Substitutions in a minibinder against a YbgC/FadM family acyl-CoA thioesterase

The target is a YbgC/FadM family acyl-CoA thioesterase from Pseudomonadota.

Target sequence: MHKNFFHNVKVYYEDTDAGGIVYYANYLKFLERARTEALVTLGFNNKKIKNDFEAQIIVKSCNIEYKISAHLEDELTIRSFVKSITKTSFFMNQFIKRGEDLIVEAKVHLVFVNKEGKPMKIPDTLFQDFKPYFCDTIKL

Starting binder sequence: MSSIRVDIPVYEEDYGDYVAEIVMRQGKREVIMFVFFEREEFTEENFVERVSRALKEEQEARR

Predicted structure:
Amino acid sequence: MHKNFFHNVKVYYEDTDAGGIVYYANYLKFLERARTEALVTLGFNNKKIKNDFEAQIIVKSCNIEYKISAHLEDELTIRSFVKSITKTSFFMNQFIKRGEDLIVEAKVHLVFVNKEGKPMKIPDTLFQDFKPYFCDTIKL
Amino acid sequence: MSSIRVDIPVYEEDYGDYVAEIVMRQGKREVIMFVFFEREEFTEENFVERVSRALKEEQEARR
């Protein structure tokens, strides 16, 4: 059993095309906001990670399945959790739902890197704070 | 109607630059796009912005 991060999004005109459906591109932005808010829930943010650890988180890969469309003024919930973790990286699963309808499923591989862009060890404090949100047993 | 699947592996190039390969599939249809980043520009924020732009341009071109 693991905890989940939740982030809520309401769809506005700016998110939709002329036909009133959300652009595929905007789901990517919703997913990223959900990941940023997950850090905030843990007491971090991208600026704090840069300042405290001289590091940043980058995307190594992203897989997105767009199952059904969301529409203007839909209320969406993004559920996120850590599927697995290594010394230097996270694999996050994210789901966008409208009520019980699954809109988008995503898998994102995130890597912790130093100022030089090289992978570095995830700081212990951040690692421990994510631990309740792990689905799988740690593989390191 | 088949769902749309987007797979975006990121490759490290010589000299530390990055390439995101955007593979968009729906049924038998496949579109491949590339986004290039200099090492200093490769952040999660720029990844999302640049990849989103590519996806939006492709979506608009289909209309």
């Amino acid at each position: 059993m693991h905890k989940n991060f939740f982030h809520n999004v309401k769809v506005y005109y700016e998110d939709t095309d002329a036909g009133g459906i959300v652009y595929y591109a905007n789901y990517l932005k919703f997913l990223e906001r959900a990941r940023t808010e997950a850090l905030v829930t843990l007491g971090f943010n991208n600026k704090k990670i840069k300042n405290d650890f001289e590091a940043q988180i980058i995307v190594k890969s992203c897989n997105i399945e767009y199952k059904i469309s969301a529409h203007l003024e839909d209320e969406l919930t993004i559920r996120s959790f850590v599927k697995s973790i290594t010394k230097t990286s996270f694999f996050m699963n994210q789901f966008i739902k409208r009520g019980e309808d699954l809109i988008v499923e995503a898998k994102v591989h995130l890597v912790f890197v130093n100022k030089e862009g090289k992978p570095m060890k995830i700081p212990d404090t951040l690692f421990q704070d994510f631990k309740p949100y792990f689905c799988d047993t740690i593989k390191l | 109607m088949s769902s749309i699947r987007v797979d975006i592996p990121v490759y490290e190039e010589d000299y530390g630059d990055y390439v995101a390969e955007i593979v968009m599939r729906q049924g038998k249809r496949e579109v491949i796009m590339f986004v290039f980043f200099e090492r200093e520009e490769f952040t999660e924020e720029n990844f999302v912005e640049r990849v989103s732009r590519a996806l939006k341009e492709e979506q608009e071109a289909r209309r």

All structures and outcomes here are computed from models of the binding interface, and none is measured.

The first trial gives the binder leucine in place of Val6 and proline in place of Phe47, and the variant is far inferior by the score. In the starting design, Val6 pairs its backbone with target Ile64 and rests against target Tyr66, while Phe47 lies against target Val59. The variant cannot be placed reliably on the target. Proline may disrupt the binder's helix, but its effect is not isolated.

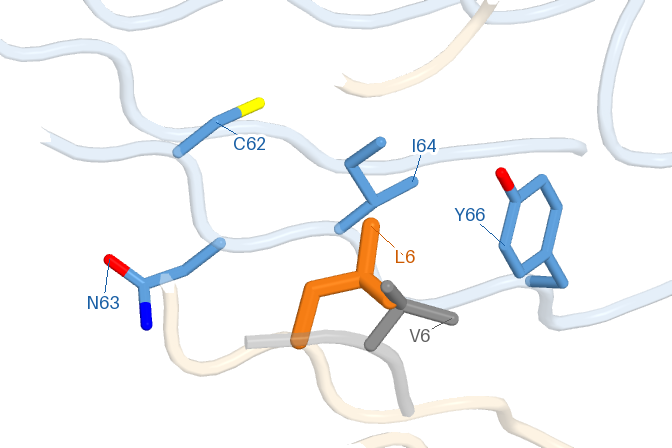
Leucine in place of Val6, overlaid on the earlier pose near target Ile64 and Tyr66, with the old side chain gray, the new one orange and target residues blue. Each close-up shows one of several predicted models, with close polar atoms joined by dashes; the description keeps to bonds found in a majority of the models.

Phenylalanine in place of Val6, with glutamine in place of Tyr18, gives a much poorer predicted binder. No dependable binding mode emerges. A large ring may crowd the strand pairing at position 6, or glutamine may fall short of the target Gly117 backbone, to which Tyr18 hydrogen-bonds.

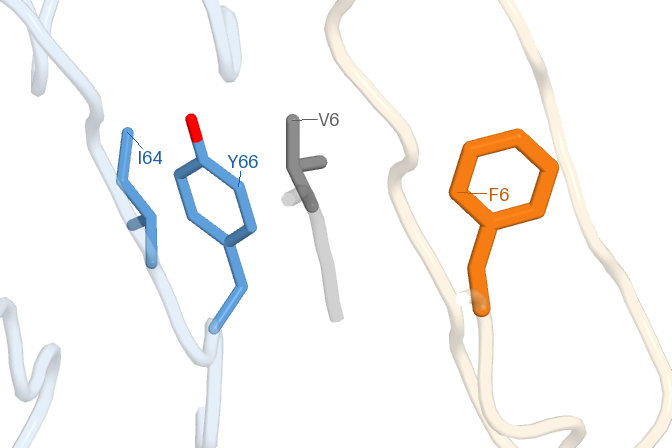
Phenylalanine in place of Val6, overlaid on the earlier pose near target Ile64 and Tyr66.

Leucine in place of Phe42 and tyrosine in place of Leu55 are predicted to destabilize the complex greatly. Phe42 reaches from a binder loop to target Ile58, and Leu55 from the helix to target Ala25. With both hydrophobic side chains reshaped, the binder's position becomes uncertain.

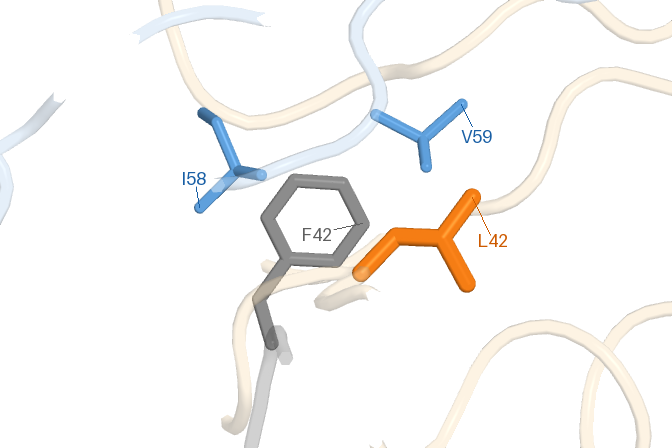
Leucine in place of Phe42, beside target Ile58 and Val59.

With asparagine in place of Asp7 and methionine in place of Ile8, the design is far inferior by the score. On the binder's first strand, Asp7 hydrogen-bonds to target Asn63, and Ile8 both pairs with and packs against target Cys62. The variant has no trustworthy pose, possibly because methionine lacks the beta branching that favors a strand.

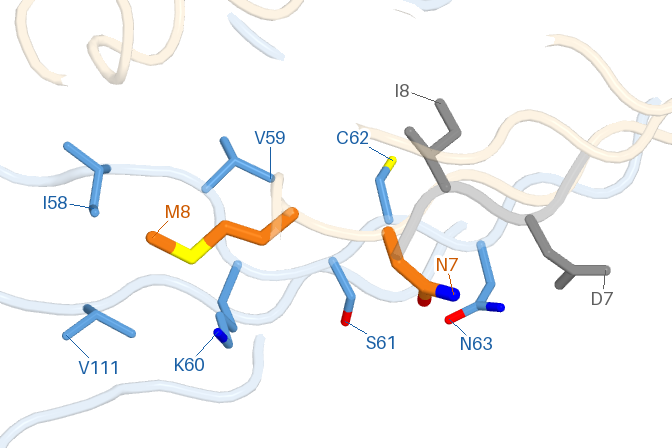
Asparagine in place of Asp7 and methionine in place of Ile8, overlaid on the earlier pose along target Ile58 to Asn63.

Valine in place of Ile4, together with lysine in place of Glu44, makes a poorer predicted binder. Val4 retains the contacts with target Tyr24 and Tyr66. On the helix, Glu44 forms a salt bridge with target Arg35 and touches target Val59, but sits near the like charge of target Glu32. Lys44 instead bridges to Glu32 and hydrogen-bonds to target Asn46. Giving up Arg35 and Val59 may cost more than these bonds return.

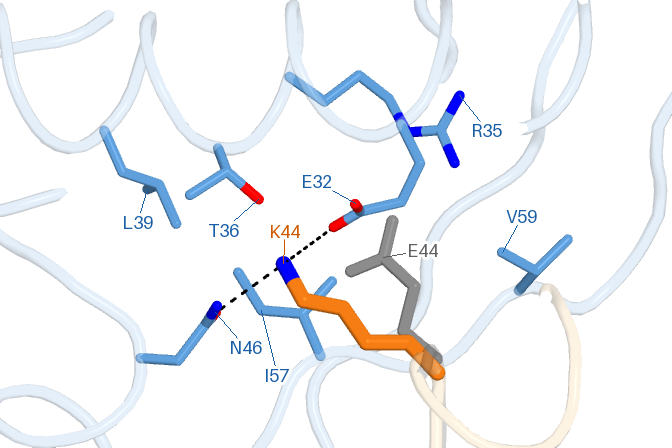
Lysine in place of Glu44, among target Glu32, Arg35, Asn46 and Val59.

Glutamine in place of Arg39 and glycine in place of Ser52 are predicted to stabilize the complex. Gln39 preserves a loop hydrogen bond to the backbone of target Glu116. Gly52 loses serine's bond to the target Ala25 backbone and only grazes the surface, while binder Glu60 gains a hydrogen bond and packing with target Tyr23. Glycine may let the helix settle better, although neither substitution is tested alone. Both are carried forward.

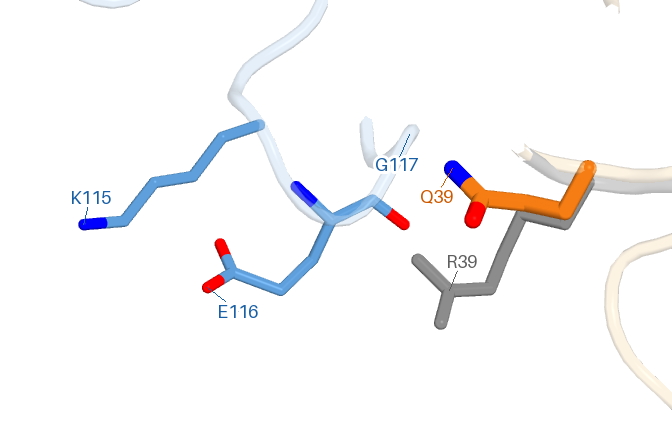
Glutamine in place of Arg39, beside target Lys115, Glu116 and Gly117.

The next trial, phenylalanine in place of Ile4 with glutamate in place of Gln39, is inferior by the score to the best design so far. Phe4 still meets target Tyr24 and Tyr66, but binder Met24 loses its contact with Tyr24, perhaps displaced by the larger ring. Glu39 also drops the hydrogen bond to target Glu116, so the cause remains open.

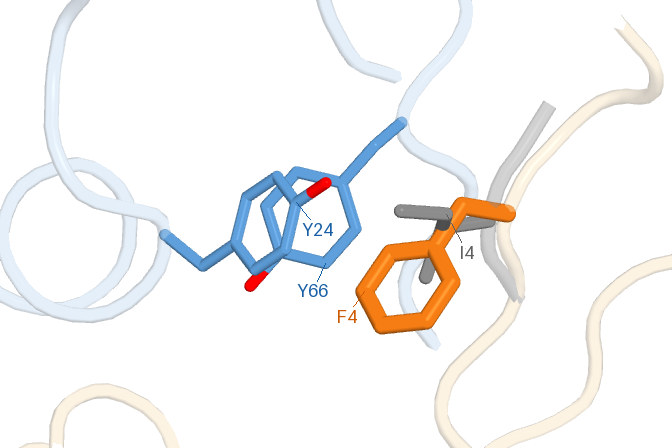
Phenylalanine in place of Ile4, beside target Tyr24 and Tyr66.

Glutamine in place of Glu44 yields a better predicted binder. The salt bridge with target Arg35 becomes a hydrogen bond, packing against target Val59 persists, and a new hydrogen bond reaches the backbone of target Ile57. The neutral amide probably suits this site because it can both donate and accept hydrogen bonds without repelling target Glu32. Gln44 joins the best design so far.

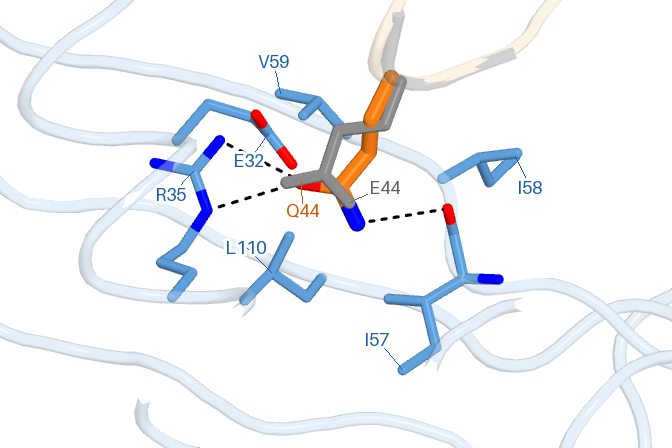
Glutamine in place of Glu44, among target Glu32, Arg35, Ile57 and Val59.

Leucine in place of Gln59 and lysine in place of Arg63 are predicted to destabilize the complex severely. Near the end of the helix, Gln59 touches target Tyr23 and Tyr24 and hydrogen-bonds to the Tyr24 backbone, whereas leucine keeps only the Tyr24 packing. Binder Ser3, Met24 and Leu55 also lose packing contacts. Lys63 forms a salt bridge with target Asp17, which apparently cannot make up for these losses.

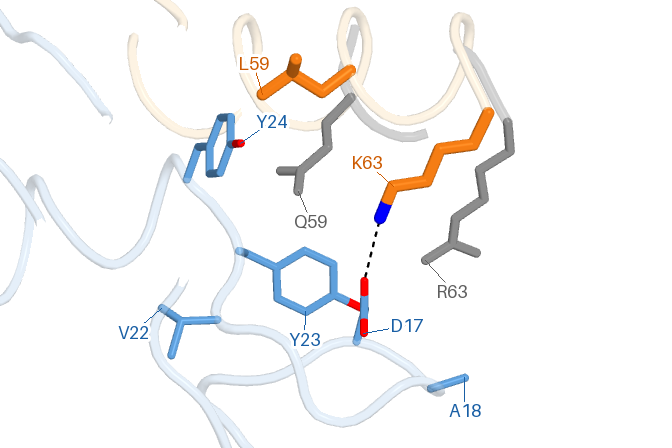
Leucine in place of Gln59 and lysine in place of Arg63, near target Asp17, Tyr23 and Tyr24.

A variant with leucine in place of Ile4 and asparagine in place of Glu12 is far inferior by the score. Position 12 loses only a glancing contact with target Lys60. Leu4, however, leaves target Tyr24 and pairs its backbone with target Ile64 instead of Tyr66, while hydrogen bonds from binder Ser3, Val10 and Tyr18 disappear. This pattern suggests that the strand has slipped out of register.

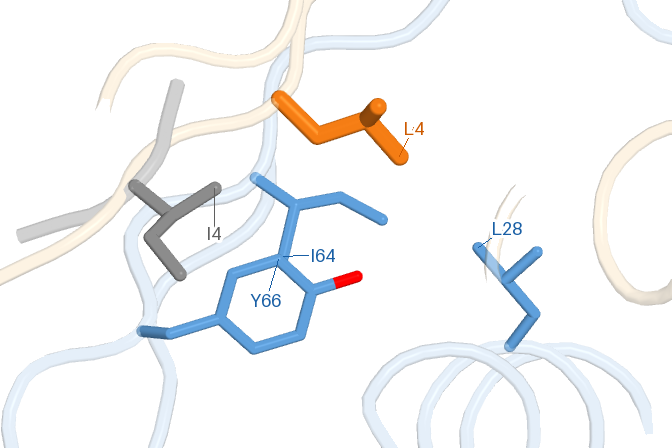
Leucine in place of Ile4, with the old binder overlaid on the new pose, near target Leu28, Ile64 and Tyr66.

Valine in place of Ile8 and glutamine in place of Glu12 leave the score essentially unchanged. Val8 reproduces the backbone pairing and packing at target Cys62, suggesting that a smaller beta-branched residue suffices. Position 12 stays peripheral, brushing target Gly117 instead of Lys60. Neither substitution is kept.

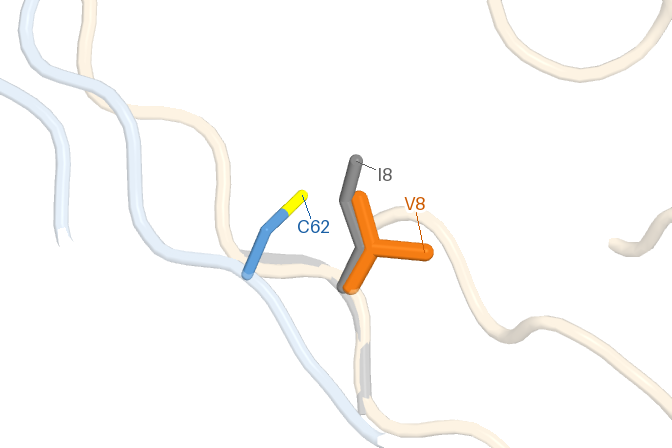
Valine in place of Ile8, beside target Cys62.

Isoleucine in place of Arg5, with aspartate in place of Gln39, gives a comparable predicted binder. Ile5 still lies against target Glu65 but cannot form arginine's salt bridge, and Asp39 lets go of target Glu116 and Gly117. These interactions seem dispensable, unless the two changes offset each other. The best design so far stands.

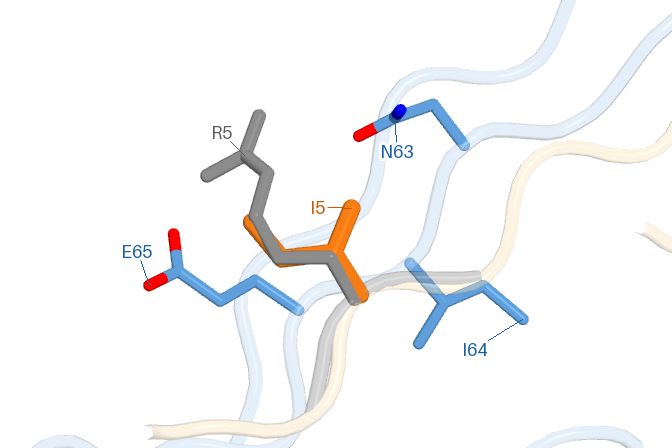
Isoleucine in place of Arg5, beside target Asn63, Ile64 and Glu65.

Aspartate in place of Ile4 and proline in place of Thr43 produce a much poorer predicted binder. The modelled placement is unreliable. Aspartate would put a charge where Ile4 packs against target Tyr24 and Tyr66, which is probably costly. Thr43 only skims target Gln56, but proline could distort its loop.

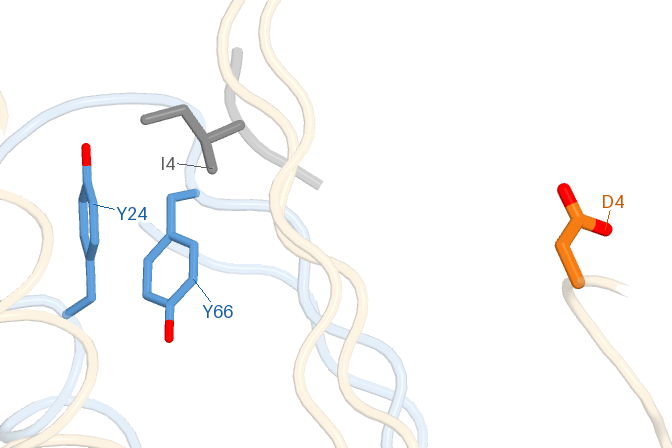
Aspartate in place of Ile4, overlaid on the earlier pose near target Tyr24 and Tyr66.

Glycine in place of Asp7, combined with alanine in place of Gly52, is predicted to destabilize the complex greatly. Beforehand, Asp7 bonds to target Asn63 and Gly52 lies close to target Ala25 and Leu28; afterward, no clear pose is found. Glycine may loosen the strand, or the added methyl group may hinder the approach of the helix.

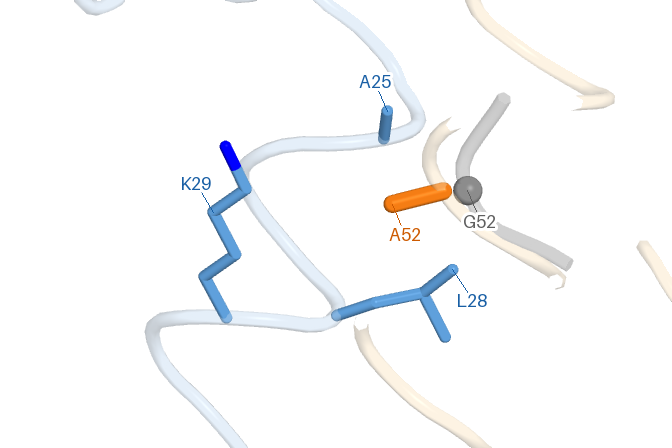
Alanine in place of Gly52, near target Ala25, Leu28 and Lys29.

With valine in place of Ile4 and arginine in place of Glu21, the design is superior by the score. Val4 keeps the packing against target Tyr24 and Tyr66 and the backbone pairing with Tyr66. Position 21, on the second strand, has no persistent target contact before or after, so the contacts do not explain the gain. Both substitutions are carried forward, and the result points to Lys44 as the likelier liability in the earlier trial with Val4.

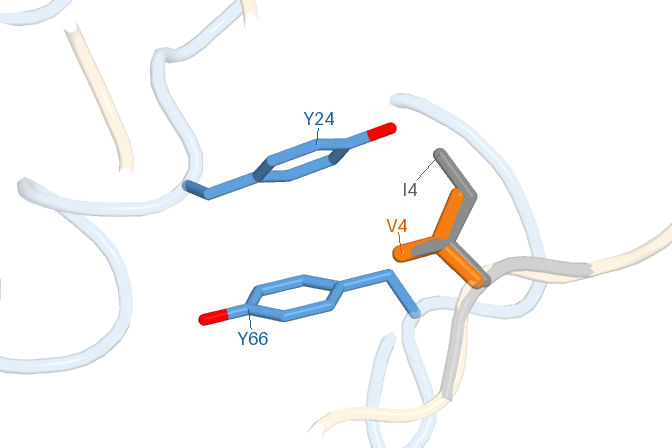
Valine in place of Ile4, beside target Tyr24 and Tyr66.

Leucine in place of Phe42, now on its own, makes a much poorer predicted binder. Leucine still touches target Ile58, but the backbone hydrogen bond to target Gln56 is lost. The first strand also shifts, with binder Ser2 taking over from Val4 at target Tyr24 and the Tyr66 backbone. The aromatic ring thus appears to help position the binder well beyond its own loop.

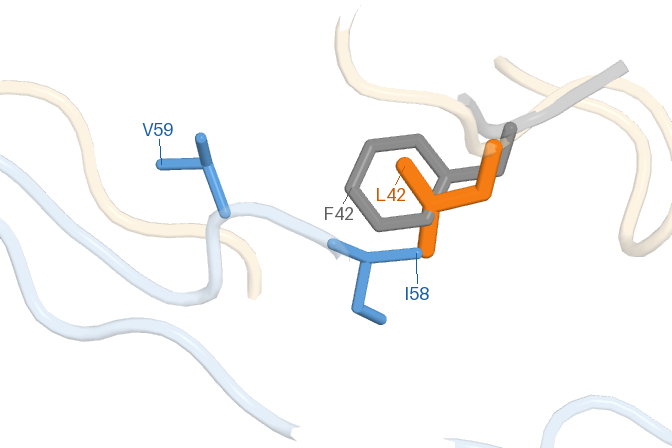
Leucine in place of Phe42, beside target Ile58 and Val59.

Threonine in place of Arg5 and tyrosine in place of Val10 leave the design far inferior by the score. Thr5 bonds to target Asn63, whereas Arg5 lies against target Glu65. Tyr10 gives up valine's backbone hydrogen bonds and packing at target Lys60, and binder Ser3, Tyr18 and Gln39 lose contacts too. The bulky tyrosine may pry this end of the strand away, though threonine could contribute.

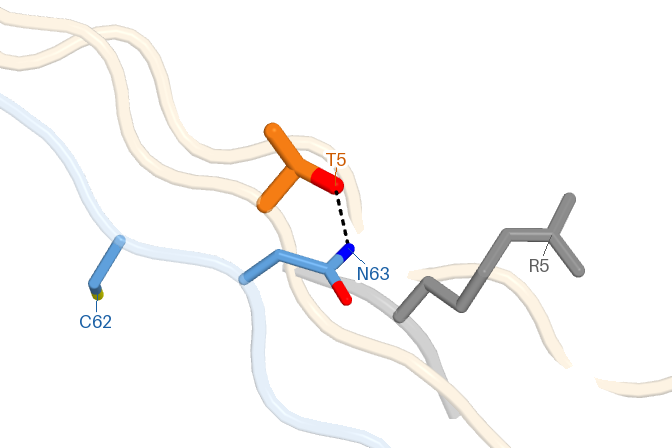
Threonine in place of Arg5, with the old binder overlaid on the new pose, near target Cys62 and Asn63.

Alanine in place of Asp7 has little effect on predicted stability and is not kept. The hydrogen bond to target Asn63 gives way to faint contact with target Cys62 and Asn63. That bond therefore seems to matter little, and its loss alone is unlikely to explain the earlier outcomes involving position 7.

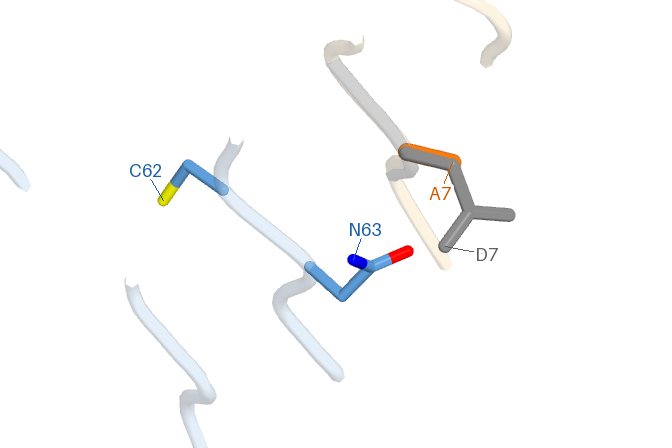
Alanine in place of Asp7, beside target Cys62 and Asn63.

The best design overall carries Val4, Arg21, Gln39, Gln44 and Gly52, and is a far better predicted binder than the starting design.

Final binder sequence: MSSVRVDIPVYEEDYGDYVARIVMRQGKREVIMFVFFEQEEFTQENFVERVGRALKEEQEARR

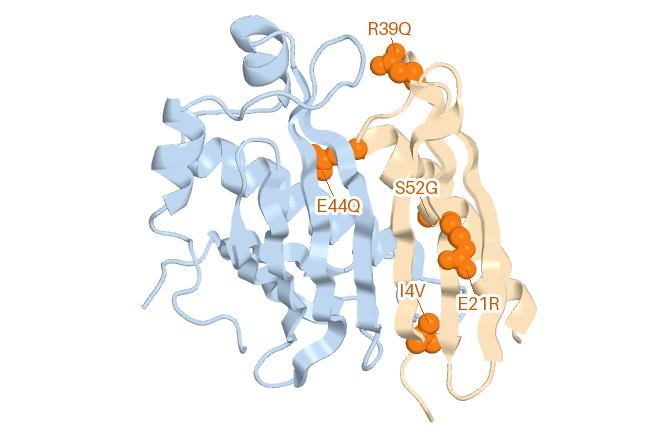
The final complex, with the target pale blue, the binder pale orange and side chains that differ from the start as orange spheres.

The predictions favor a binder whose first strand pairs with target Tyr66, Ile64, Cys62 and Lys60 through compact, beta-branched hydrophobic residues at positions 4, 6, 8 and 10. They also favor phenylalanine at binder position 42 against target Ile58, and neutral glutamine at 44 between the opposite charges of target Glu32 and Arg35; both preferences rest on single substitutions. Paired substitutions support, less directly, a helix with hydrophobic Phe47 and Leu55, a minimal residue at 52, and glutamine at 59 to bond with the target Tyr24 backbone.

Binder positions 5, 7, 12 and 39 appear to tolerate some change. The models argue against bulky, charged or non-beta-branched residues at the strand's pairing positions, leucine at 42, a charge at 44, and probably glycine within the strand or proline in the helix. Across these trials, they favor preserved backbone pairing and well-fitted packing over added salt bridges.